Designing a minibinder for a winged helix protein

The starting design is a 64-residue minibinder that lays two helices, joined by a loop, against a mostly helical surface of its target, a winged helix DNA-binding domain-containing protein from Actinomycetes. Nothing here is measured: structures and outcomes alike are computed predictions.

Target: MSVTEPTADALPQLEQLLLDPTRLTIVSLVSATNWCEFAFVRANAQLSDSALSKQLTTLGGAGLVEIRKGYVGRRPRTWVRATPAGRERLRTHLAGLQQIADRAQQAAAGLPDDDTDPGTGTSAS

Starting binder: MSIAEIAFRAFLRQLEKILKELEEYLESGDEDYEEAVREAREYIRKQIEFFRRFFRKAKAKKEQ

The two are predicted to dock like this:
């Protein structure tokens, strides 16, 4: 019997980086639009500058977001967007959560897992 | 409605639907899939709280 504390052990089919609610929030936010300013993401994810910067570095290194730096006038600005791969991986992550719920509903209803079932009366189909 | 609000509402609705289905399983008394369901429920609950905090904060700013 394994005593597992990490959520990743129970949910191995999901995007492991998105098991962190903060990272899921960031990716869901930036996936809904194109380029987002750093300050916009920070405010809507309710993070400090340093916490958001660290999360964006992690997400950028994994290919989920793209970070662009530039200027508005004399002020430095940082922008973030989801990559095409990041949008797809978010979609797959959410589909994985739905699949867990679907399997739970099947188990609670006593339905088989679509394995061979020699007892069914409609094997002709 | 801001783009952030639109994004968070769409994901909130999807997560709430999933959460309801997971909770129905846990109420059923079935134990075969319990560990995965409990972990998913806890993760989804945390995510929903992040989205709901956003809406509370946005409403407070608009009223000022």
């Amino acid at each position: 019997m394994s005593v597992t504390e990490p959520t990743a052990d129970a949910l191995p089919q999901l995007e492991q980086l998105l098991l962190d609610p903060t990272r899921l929030t960031i990716v869901s936010l930036v996936s809904a639009t194109n380029w987002c300013e750093f300050a916009f993401v920070r405010a809507n994810a309710q993070l400090s500058d340093s916490a958001l910067s660290k999360q964006l570095t992690t997400l950028g290194g994994a290919g989920l977001v793209e970070i662009r730096k530039g200027y508005v006038g004399r002020r430095p600005r940082t922008w973030v967007r989801a990559t095409p791969a990041g949008r797809e991986r978010l979609r797959t992550h959410l589909a994985g959560l739905q699949q867990i719920a679907d399997r739970a509903q099947q188990a609670a209803a006593g339905l088989p897992d679509d394995d061979t079932d020699p007892g069914t009366g409609t094997s002709a189909s | 409605m801001s783009i952030a609000e639109i994004a968070f509402r769409a994901f909130l609705r999807q997560l709430e639907k999933i959460l309801k289905e997971l909770e129905e399983y846990l109420e059923s008394g079935d134990e075969d899939y319990e560990e995965a369901v409990r972990e998913a429920r806890e993760y989804i609950r945390k995510q929903i709280e992040f989205f709901r905090r956003f809406f509370r904060k946005a409403k407070a700013k608009k009223e000022q």

The binder's first helix runs from target A32 and N44, past L94, to A108. Its second helix returns along target L19, P21 and T25. Each variant is made from the incumbent, the best design so far.

Q: How would A7V+K17S+F54S change the binder's engagement with the target?

A: It greatly weakens predicted engagement. In the first helix, A7 grazes target S28 and A32, and K17 grazes Q98. In the second, F54 rests on target N44. Valine adds bulk while the serines remove a charge and a ring, but without a reliable pose the cause stays open.

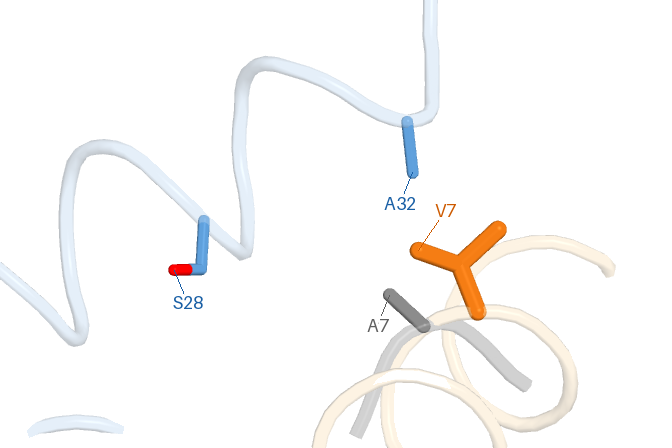
A7V beside target S28 and A32, with the old side chain gray, the new one orange and target residues blue. Only one of the repeated predictions is pictured each time, with dashes for its possible hydrogen bonds; only those that persist from model to model count as bonds in the text.

Q: Is F11W+E24Y+E39Y an improvement or a regression in predicted binding?

A: A large regression. Originally, F11 lies against target S28, L90 and L94, E24 hydrogen-bonds to target Q105, and E39 meets target A10 and L11. The larger aromatics may not fit, though the variant cannot be placed with confidence.

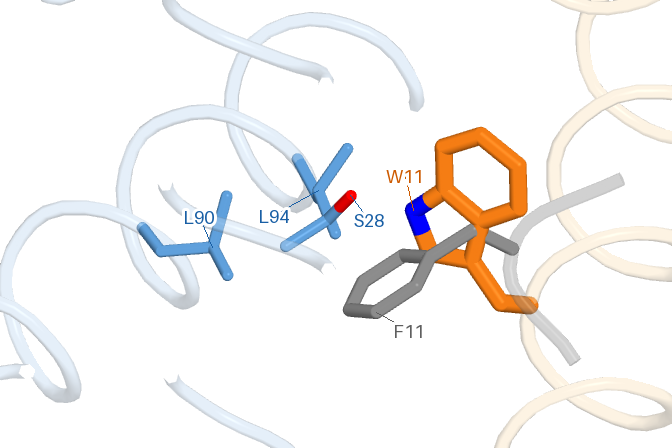
F11W overlaid on the earlier pose, near target S28, L90 and L94.

Q: Is modelled binding worse or better with Y33I+Q47T?

A: Far worse. In the loop, isoleucine keeps target R103 and A104 but loses I100. In the second helix, the shorter threonine keeps target L24 but gives up P21 and a hydrogen bond to T25. Binder F8 also loses contacts, suggesting a wider shift.

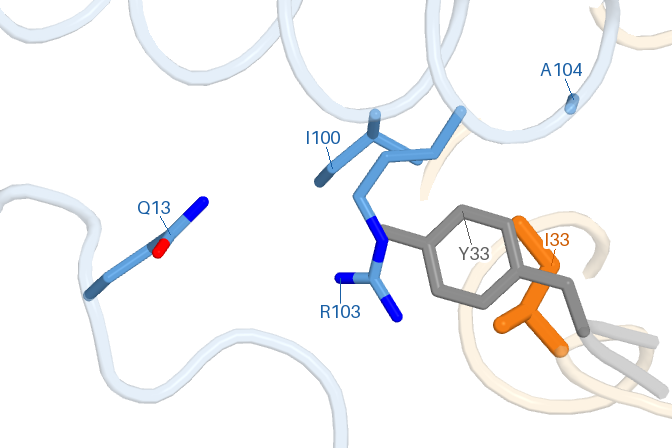
Y33I near target I100, R103 and A104.

Q: For predicted binding, is F11L+E21A+Q47T an upgrade or a downgrade?

A: An upgrade, and the new incumbent. Leucine keeps target L94 and reaches L24, while T47 touches P21. E21A sacrifices hydrogen bonds to target Q98 and Q105 but removes a negative charge beside D102. Relieving that repulsion may help, though no mutation can be credited alone.

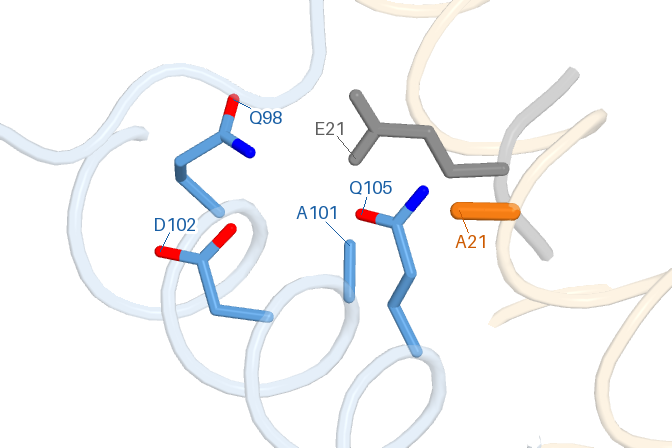
E21A among target Q98, A101, D102 and Q105.

Q: How does predicted affinity change with A21K+Y33I?

A: It rises, and both mutations carry forward. K21 forms a salt bridge with target D102, hydrogen-bonds to Q105 and lies along A101. Opposite charges now meet where like charges began, a plausible source of the gain. I33 again loses target I100. Both Y33I and Q47T, which failed as a pair, are now in the incumbent, so context evidently matters.

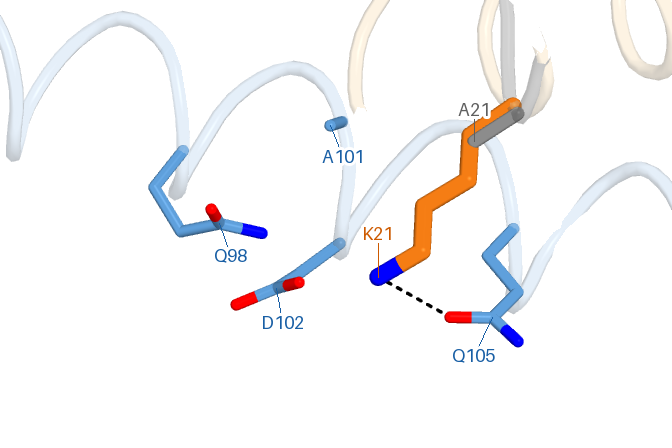
A21K with target A101, D102 and Q105.

Q: How should I3F+A7V+F54R rank against the incumbent in predicted binding?

A: About level, so the incumbent stays. The larger F3 and V7 settle onto target A32, and R54 meets Q46 instead of N44. Binder E39 leaves target A10 and L11, so gains and losses may cancel.

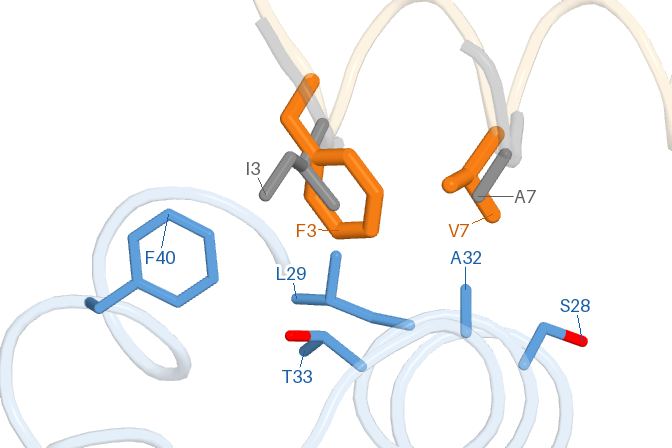
I3F and A7V near target S28, A32 and T33.

Q: What would F8Y+Y25R+Y43K do to engagement?

A: It sharply weakens predicted engagement, leaving no dependable pose. In the incumbent, F8 covers target T25, L29 and N44, Y25 covers A104 and A107, and Y43 sits among target L18, L19, H93 and L97. Adding a hydroxyl and two charges against these largely nonpolar patches may be costly.

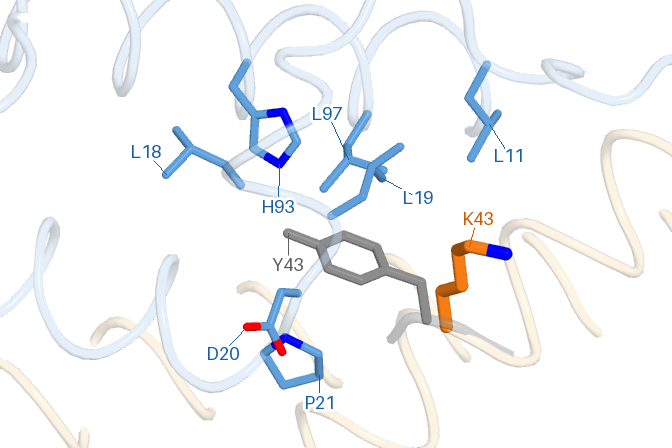
Y43K overlaid on the earlier pose, near target L18, L19, H93 and L97.

Q: Does Y25V+E35F bring an improvement or a regression in modelled binding?

A: A large regression. V25, late in the first helix, trades target A107 for Q105, while F35 in the second settles on target A10. Nearby, binder S28 and I33 lose their hold on target A108, R103 and A104. The tyrosine ring may help seat this end of the binder.

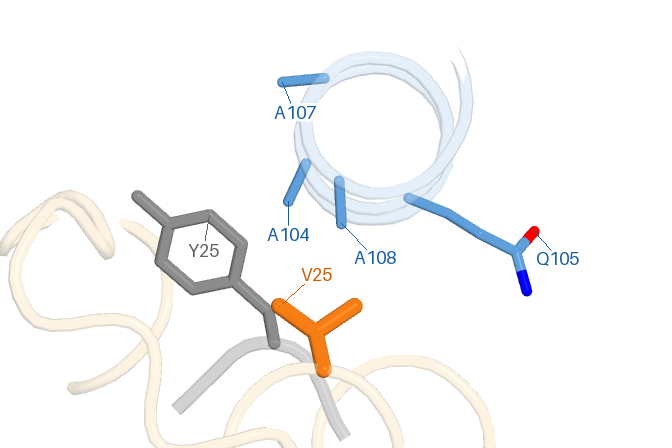
Y25V beside target A104, Q105, A107 and A108.

Q: Is binding expected to be worse or better with L22M+A40S?

A: Worse. Methionine meets the same target I100 and A101 as leucine, while S40 in the second helix leaves target L11 and only skims L97 and I100. A more flexible chain and a hydroxyl may both suit this hydrophobic area less well.

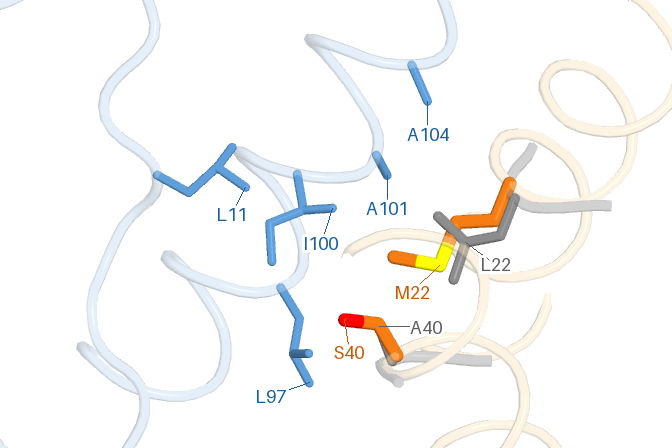
L22M and A40S near target L11, L97, I100 and A101.

Q: Is D32E+Y43F a predicted upgrade or downgrade for binding?

A: Neither; it is a sideways move and is not kept. F43 loses hydrogen bonds to target H93 and the L18 backbone, yet keeps most of the packing and adds D20 and L24. In the loop, E32 approaches the like charge of target D113. The tyrosine's hydrogen bonds appear dispensable.

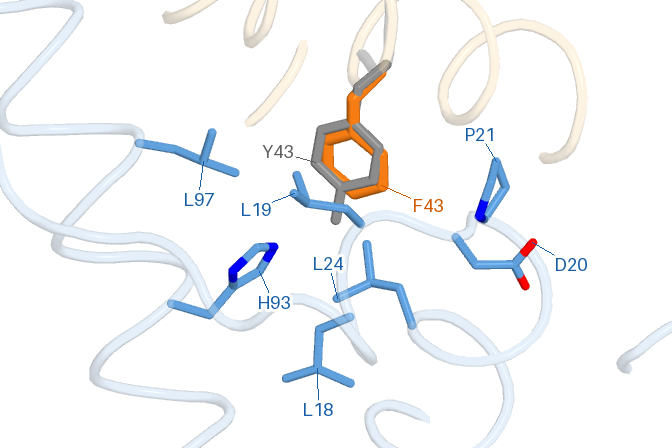
Y43F among target L18, L19, L24 and H93.

Q: What happens to predicted affinity with F8M+Q14L+Y43A?

A: It falls steeply. M8 keeps target L29 but exchanges T25 and N44 for S28. A43 retains only target L19, and L14, like the glutamine before it, hardly reaches L94 and Q98. Removing two rings together may cost too much packing.

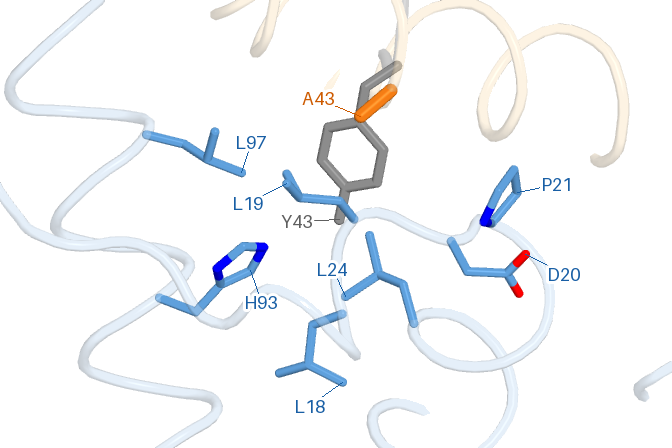
Y43A with target L18, L19, P21 and L97.

Q: Where does F50R+F54H rank against the incumbent in modelled binding?

A: Far below it. Late in the second helix, F50 normally covers target T25, A45 and Q46, and F54 covers N44. Even these mostly polar residues may favor nonpolar rings against them, but the variant gives no trustworthy pose to check.

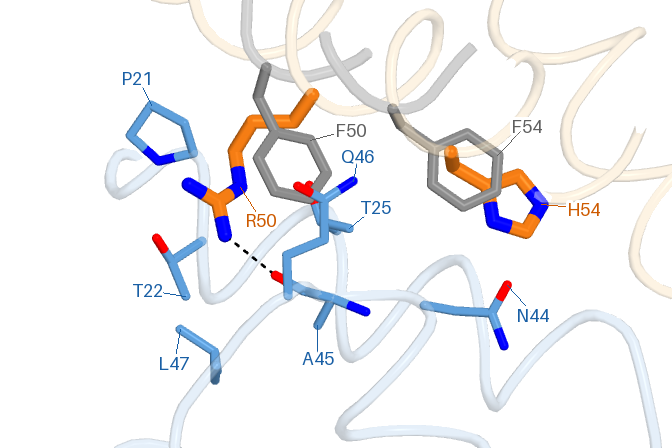
F50R and F54H near target T25, N44, A45 and Q46.

Q: How would I3H+K57Y alter engagement with the target?

A: It weakens predicted engagement greatly. I3, at the start of the first helix, brushes target A32 and T33, and K57, late in the second, hydrogen-bonds to target Q46. No clear pose emerges, and these light contacts do not explain so large a drop.

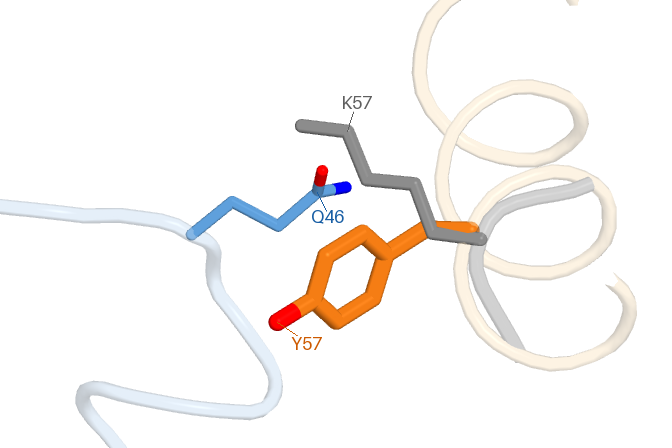
K57Y overlaid on the earlier pose, beside target Q46.

Q: In predicted binding, is E24R+Y43S an improvement or a regression?

A: An improvement, and it becomes the incumbent. S43 gives up the ring's broad packing but hydrogen-bonds to the backbone of target L19. Binder I33, E39 and I44 gain contacts with target L11, L19 and L97 respectively, perhaps because serine lets them settle closer. R24 only skims target A108, L111 and D114, though a positive charge may suit that aspartate. Either mutation could be responsible.

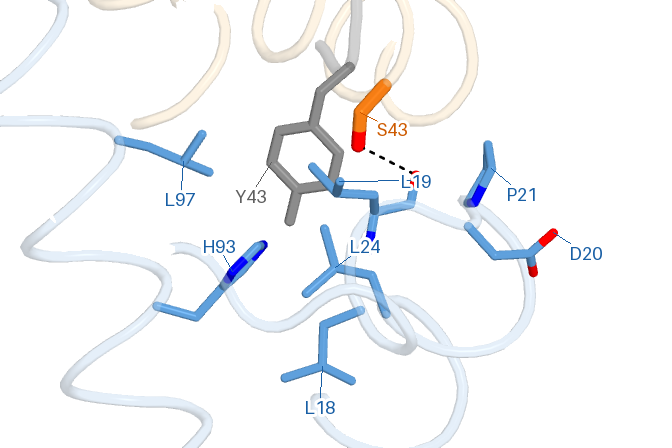
Y43S among target L18, L19, H93 and L97.

Q: Is computed binding worse or better with L11N+L22M+F50D?

A: Far worse. Binder N11 scarcely reaches target L94, and D50 loses the ring's packing against target T25, A45 and Q46. M22 keeps its partners and adds target L97. The two polar replacements are the likelier culprits, although L22M has also featured in an earlier setback.

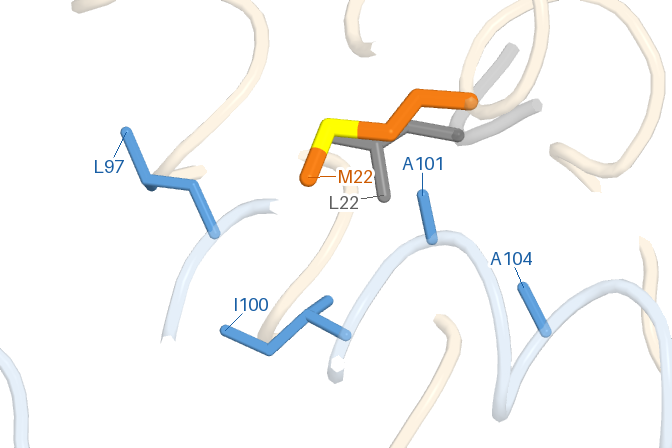
L22M beside target L97, I100 and A101.

Q: For modelled binding, is A36I+F54R an upgrade or a downgrade?

A: A large downgrade. I36, early in the second helix, presses against target L11 and I100, and R54 hydrogen-bonds to target N44. However, binder A4 and F8 both lose N44. Since F54R is tolerated in an earlier combination, the added bulk at 36 may be shifting the binder, but that is unproven.

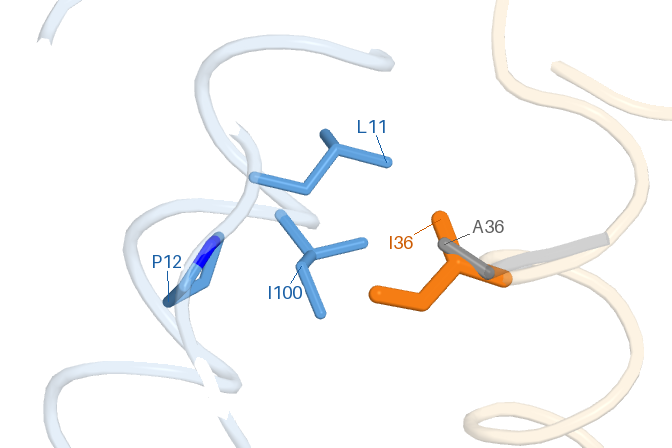
A36I near target L11, P12 and I100.

The best design overall is the incumbent established by E24R+Y43S. It carries F11L+E21K+E24R+Y33I+Y43S+Q47T relative to the start, is predicted to bind far better, and has a confidently modelled interface.

Final binder: MSIAEIAFRALLRQLEKILKKLERYLESGDEDIEEAVREARESIRKTIEFFRRFFRKAKAKKEQ

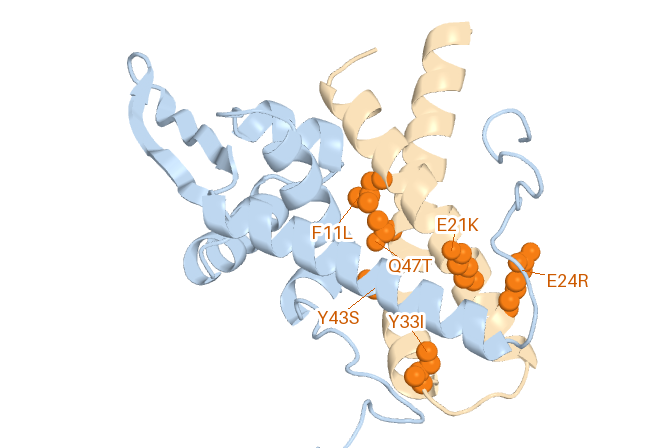
The final complex, with the target pale blue, the binder pale orange and side chains that differ from the start as orange spheres.

The predictions favor a largely nonpolar first-helix face: F8 on target T25, L29 and N44, leucine at 11 on target L94, I18 and L22 along target L97 to A101, and Y25 on A104 and A107. They also favor positive charges beside that face, with binder K21 pairing with target D102 and K20 with D114.

On the second helix, they favor phenylalanines at 50 and 54 against target T25 and N44 to Q46, while position 43 can be a small serine that bonds to the target backbone. They disfavor variants that put charge at 50, replace the rings at 8 or 25, or add bulk at 11 or 36. Because every variant combines mutations, each of these preferences remains an inference.